# Nanobody variants against a PPM-type phosphatase domain

The target is a PPM-type phosphatase domain-containing protein from Paenibacillus.

Target sequence: MGQDYITYKITDDSILFCVCDGVSQSFYGNLAAKYLGDSLLKFMSESDCFNSADSEVVKYKLSSGLQQMTAPATNMINHYELPSHIGGLFREVLEEKRLKGSETTFVCGKISYTADSNKGQITVAWLGDTAIRLFDHGTEIPGLVSGFSQWNRWSTCHGVMGEGPSILSMDLAKGSGGPNCIQIFTDGLMGYRNWKRYPENAELRQMIETSYNHVASDDVSFLEIRWN

Starting nanobody, numbered sequentially: ELQLVESGGGLVQAGGSLTVSCAASGFTFSKYIMGWSRQAPGKERELVAAIIRGGIAIYADTVKGRFTISRDNAKNTLYLQMNSLKPEDTAMYYCAAVNRSVDGVPPENYKYWGQGTQVTVSG

All structures and outcomes here come from predicting and comparing interfaces, not from measurement.

## 1. V102->N

What is the verdict on V102->N, with the starting nanobody as the reference?

Result: Predicted to be strongly detrimental. V102, in the binder's CDR3, only grazes target I10, yet with asparagine the complex cannot be modelled reliably. A polar amide may suit that hydrophobic neighbour poorly, though so light a contact hardly explains so large a loss.

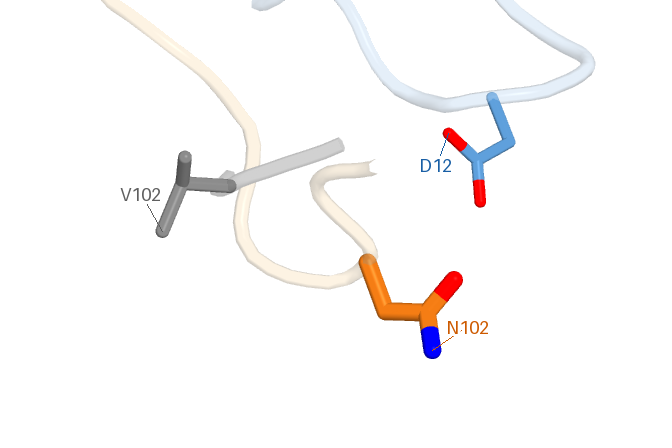
V102->N overlaid on the reference pose near target D12, with the old side chain gray, the new one orange and target residues blue. Dashes in these pictures mark polar contacts in a single prediction; some don't hold up in repeat predictions, and the text doesn't count them.

## 2. I56->L + I58->W

Suppose CDR2 takes I56->L + I58->W. Would that be an upgrade?

Result: No, a large predicted downgrade. In the reference, binder I56 rests against target I15, I111, S112, Y113 and W227, while binder I58 sits among target Y8, I10, I15, L223 and I225. The variant has no dependable placement. Tryptophan may overfill the second site, but the two mutations are not separated here.

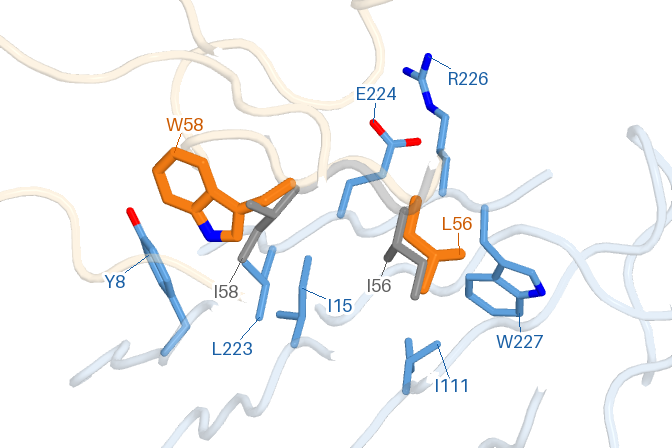
I56->L + I58->W overlaid on the reference pose, with target Y8, I15, L223 and W227.

## 3. D103->F

How does D103->F affect predicted binding strength?

Result: Predicted binding strength decreases. The CDR3 aspartate lies against target K9. Phenylalanine keeps that contact and reaches target L41, while binder G104 gains a backbone hydrogen bond with target Y8 and binder V105 packs against the same residue. These added contacts do not explain the decline; losing a negative charge beside the lysine may contribute.

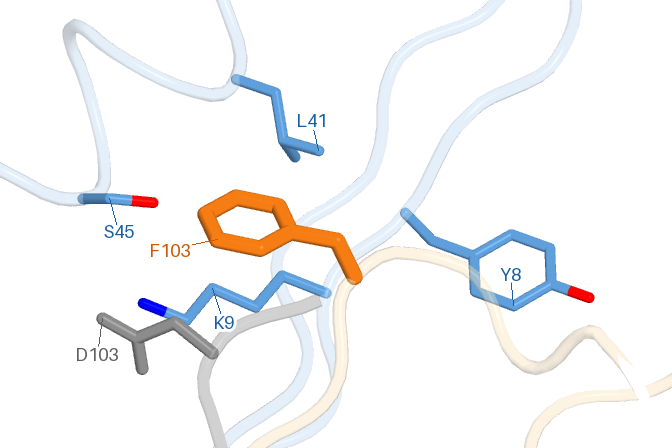
D103->F with the old binder overlaid on the new pose, beside target Y8, K9 and L41.

## 4. I56->N + V105->S

What is the call on I56->N + V105->S: keep, cut, or indifferent?

Result: Cut; modelled binding worsens sharply. No trustworthy pose emerges. Asparagine puts a polar group where the binder met hydrophobic target I15, I111 and W227, a plausible penalty. Binder V105 in CDR3 only brushes target I10, but its mutation may share the blame.

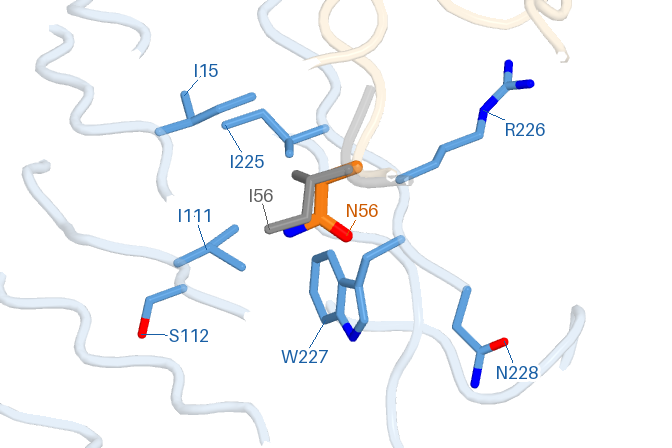
I56->N overlaid on the reference pose, with target I15, I111 and W227.

## 5. I56->L + S101->P

Is the I56->L + S101->P variant an improvement over the reference?

Result: Yes, a predicted improvement, and it becomes the reference. Leucine keeps target I15, I111 and W227, and trades target S112 and Y113 for S14 and I225. Branching farther from the backbone may help it fit this patch. In CDR3, proline retains serine's contact with target T11 but gives up the hydrogen bonds to target D12. Its ring may compensate by stiffening the loop, though this pair alone cannot assign credit.

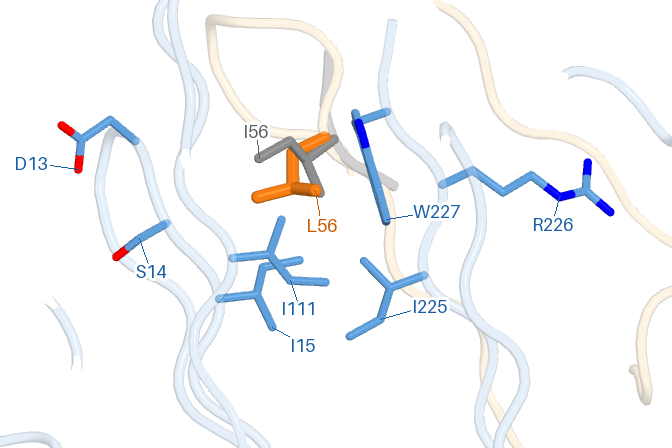
I56->L among target S14, I15, I111, I225 and W227.

## 6. L56->I + V102->P

What is the verdict on L56->I + V102->P?

Result: Highly detrimental in the prediction. Isoleucine returns to target S112 and Y113, leaving S14 and I225. In the reference, binder V102 makes a backbone hydrogen bond with target I10; proline, which has no amide hydrogen to donate, holds no lasting contact. The binder shifts, and its P101 leaves target T11. Either mutation could be responsible.

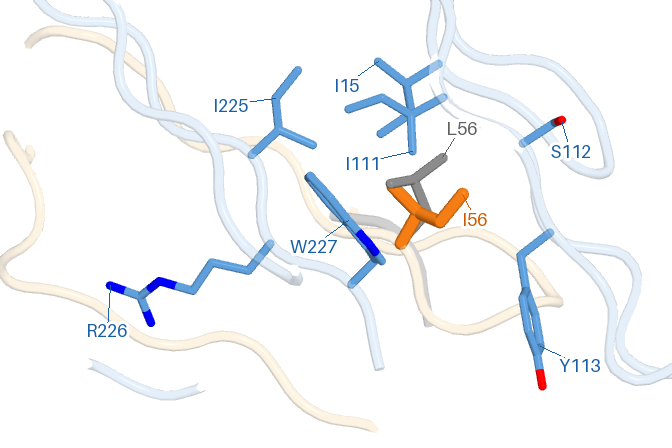
L56->I with target I15, I111, S112, Y113 and W227.

## 7. I58->F + Y59->F

Suppose I58->F + Y59->F is swapped in. Would that be an upgrade?

Result: No, a severe computed downgrade, with no reliable pose. Phenylalanine at binder position 58 may crowd the site lined by target Y8, I10, I15, L223 and I225. Its CDR2 neighbour Y59 pairs backbones with target E224 and lies against target E224 and R226, charged residues that may favor tyrosine's hydroxyl. Neither effect is isolated.

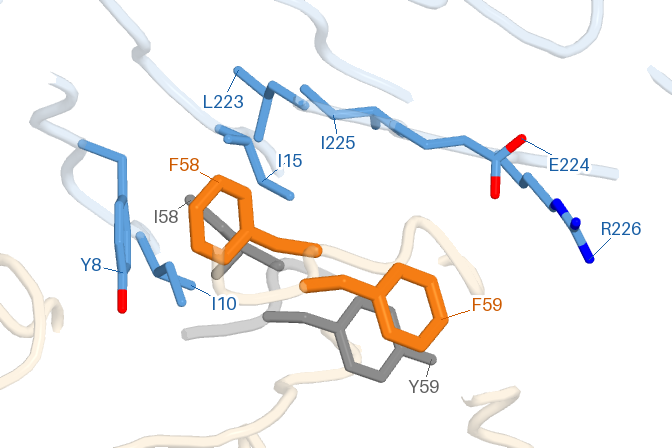
I58->F + Y59->F with target Y8, I10, I15, E224 and R226.

## 8. L56->I

What does L56->I alone do to predicted binding strength?

Result: Predicted binding strength falls steeply. Isoleucine keeps target I15, I111 and W227 and picks up S112, but loses S14 and I225 as the binder moves. This isolates leucine as important in the present background. It also means that the loss in variant 6 need not have come from V102->P.

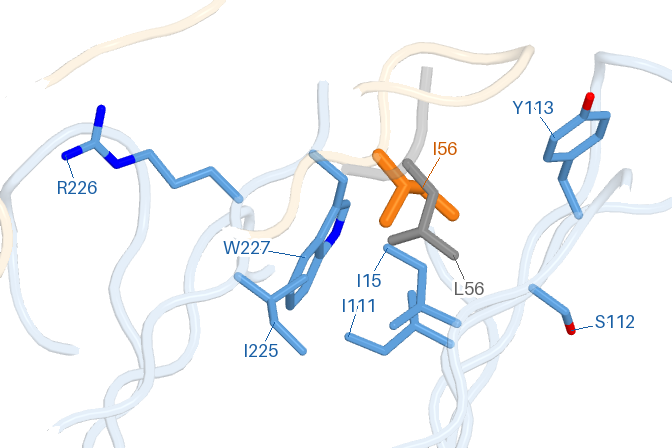
L56->I beside target I15, I111, S112, I225 and W227.

## 9. I52->T

Keep, cut, or indifferent: what is the call on I52->T?

Result: Keep; predicted binding improves, making this the reference. Binder I52 in CDR2 lies against target D12, D13 and S14, a polar setting for a hydrocarbon side chain. Threonine contacts target I15, and binder R53 gains a backbone hydrogen bond with target D12. The smaller, more polar residue probably lets the two loops settle together.

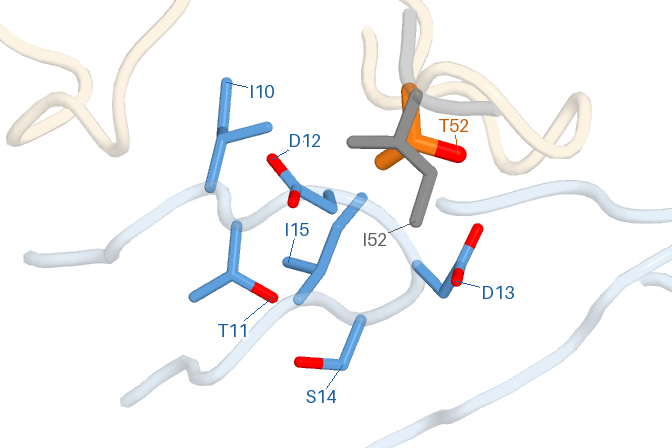
I52->T beside target D12, D13, S14 and I15.

## 10. T52->S + L56->Y

Does the T52->S + L56->Y variant improve on the reference?

Result: No, it is predicted to be a long step backward, and its placement is uncertain. Serine removes a methyl group from the residue touching target I15. Tyrosine brings a large ring to the spot where leucine meets target I15, I111, I225 and W227. Lost packing, crowding or both could account for the result.

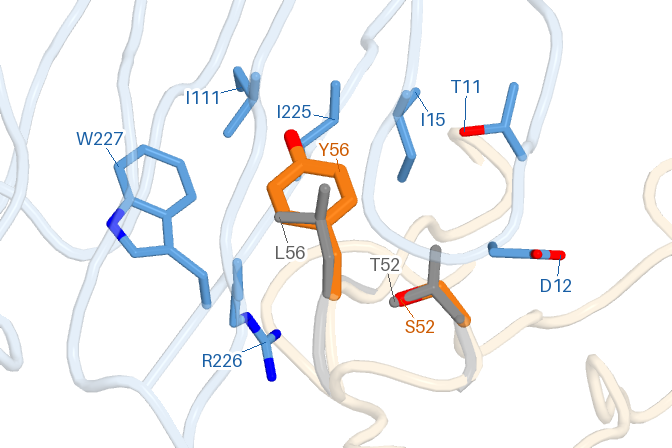
T52->S + L56->Y overlaid on the reference pose, with target D12, I15, I111 and W227.

## 11. L56->I

What is the verdict on L56->I now that the binder carries T52?

Result: Neutral in the prediction, so the reference keeps leucine. Isoleucine exchanges target S14 and I225 for S112 and Y113, much as before. Only binder position 52 differs from variant 8, so threonine seems to make the swap tolerable, perhaps by steadying CDR2 against the target loop. A mutation's cost can depend on its neighbours.

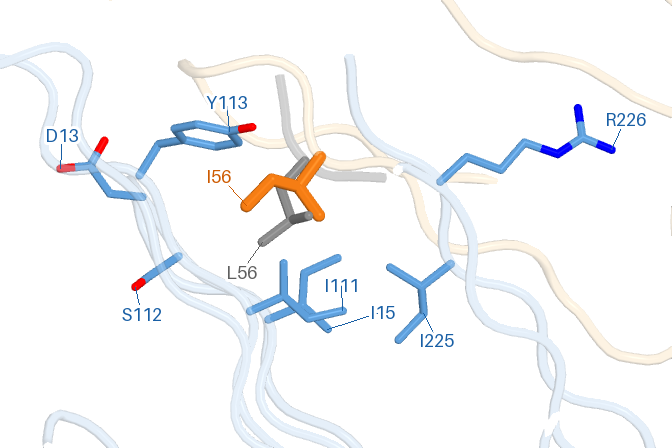
L56->I near target I15, I111, S112, Y113 and I225.

## 12. R53->Y + D103->S

Suppose the binder takes R53->Y + D103->S. Is that an upgrade?

Result: No, a modelled downgrade. Binder R53 in CDR2 holds target D12 through packing, a salt bridge and a backbone hydrogen bond; tyrosine preserves only the packing. Binder position 103 skims target Y8 and K9 with either side chain. The lost arginine interactions are the likelier cause, although both mutations remove a charge.

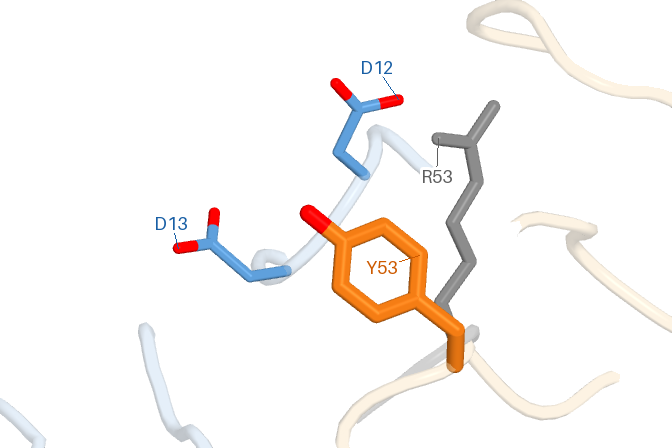
R53->Y beside target D12 and D13.

## 13. N109->S + K111->D

What is the impact of N109->S + K111->D on predicted binding strength?

Result: Predicted binding strength increases, and this variant becomes the reference. Neither CDR3 position keeps a stable target contact, before or after. However, binder V105 now packs against target Y5 and T7, and its backbone hydrogen-bonds to that threonine. The effect appears indirect: a smaller side chain, a reversed charge or both may change how the loop lies.

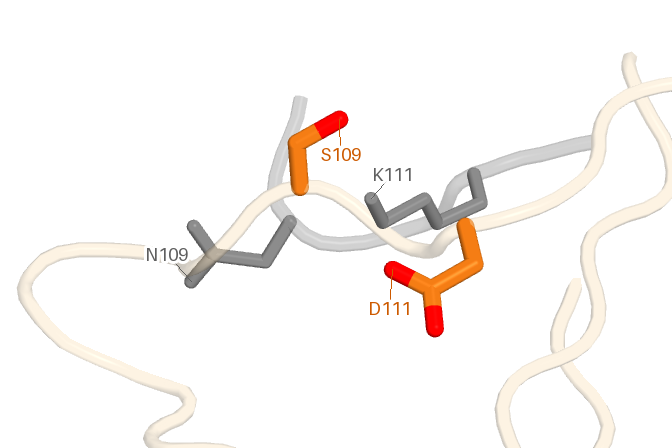
N109->S + K111->D, with no target residue near enough to draw.

## 14. P101->Q + D103->L

What is the call on P101->Q + D103->L: keep, cut, or indifferent?

Result: Cut; computed binding worsens. Glutamine keeps target T11 and adds packing and a hydrogen bond with target K9, which leucine also contacts. Farther along CDR3, though, binder V105 loses its hold on target Y5 and T7. The local gains seem to come at the expense of the loop's overall fit.

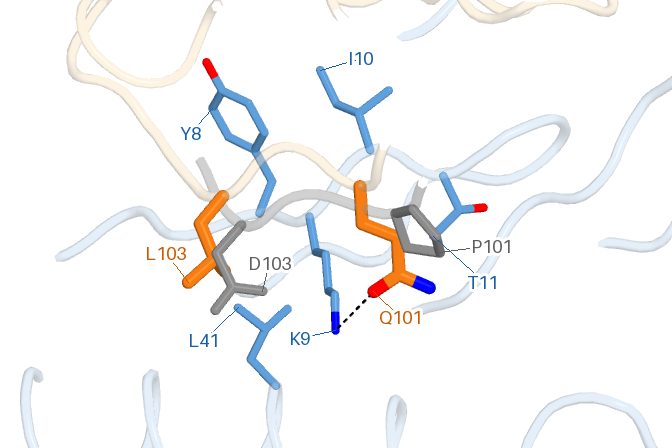
P101->Q + D103->L with target Y8, K9, I10 and T11.

## 15. Y59->W

Is the Y59->W variant an improvement over the reference?

Result: No, it is a major predicted step backward. Tryptophan preserves the backbone bond with target E224 and the packing against target E224 and R226. The losses lie elsewhere: binder K64 leaves target Y212, binder T68 loses its hydrogen bond to target R226, and binder V105 leaves target Y5. The larger ring may nudge the surrounding interface apart.

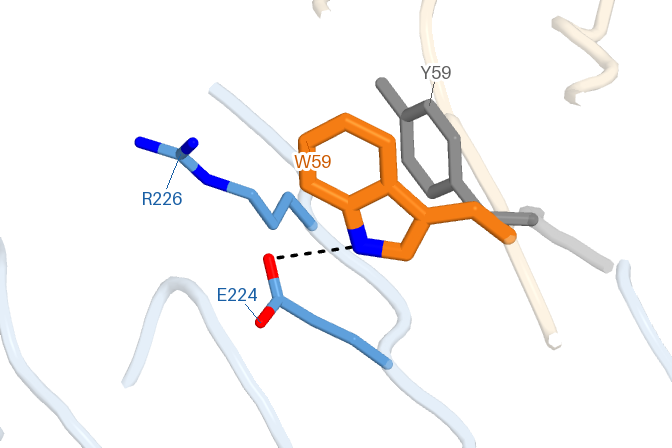
Y59->W beside target E224 and R226.

## The best design and what the target wants

Variant 13 is the best overall and is predicted to bind far better than the start. It carries I52->T + I56->L + S101->P + N109->S + K111->D.

Final sequence: ELQLVESGGGLVQAGGSLTVSCAASGFTFSKYIMGWSRQAPGKERELVAAITRGGLAIYADTVKGRFTISRDNAKNTLYLQMNSLKPEDTAMYYCAAVNRPVDGVPPESYDYWGQGTQVTVSG

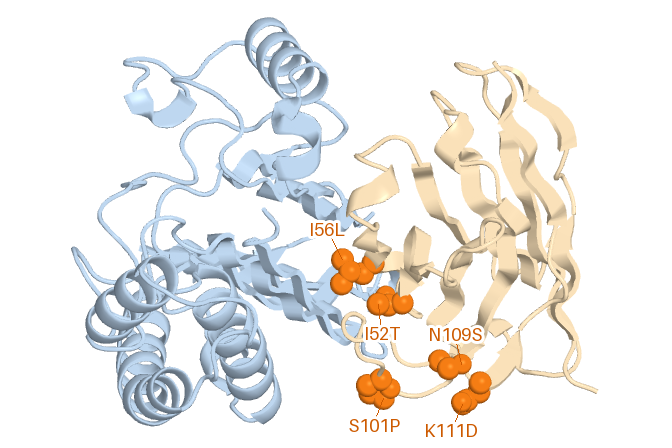
The final complex, with the target pale blue, the binder pale orange and side chains that differ from the start as orange spheres.

The predictions favor medium-sized aliphatic side chains at binder positions 56 and 58, covering the hydrophobic strand surface around target I15 and I225. Leucine is the safer choice at 56, and isoleucine serves at 58. Facing the acidic loop at target D12 and D13, they favor a small, polar threonine at binder position 52 and probably a positive arginine at 53.

Backbone pairing also carries the modelled interface. Binder A57 and Y59 pair with target R226 and E224, and binder V102 and G104 with target I10 and Y8, while framework residues L47, D61, K64, F67 and T68 add support. In the binder, tyrosine is favored over tryptophan at 59, valine over asparagine at 102, and aspartate over phenylalanine at 103. The preferred CDR3 lets its V105 reach target Y5 and T7, and contains P101, S109 and D111, whose separate contributions are unresolved.

The predictions argue against a larger ring at binder position 59 and, on the evidence of paired mutations only, against aromatics at 56 or 58 and a polar residue at 56. They favor preserving the fit of the whole interface over adding contacts at a single position.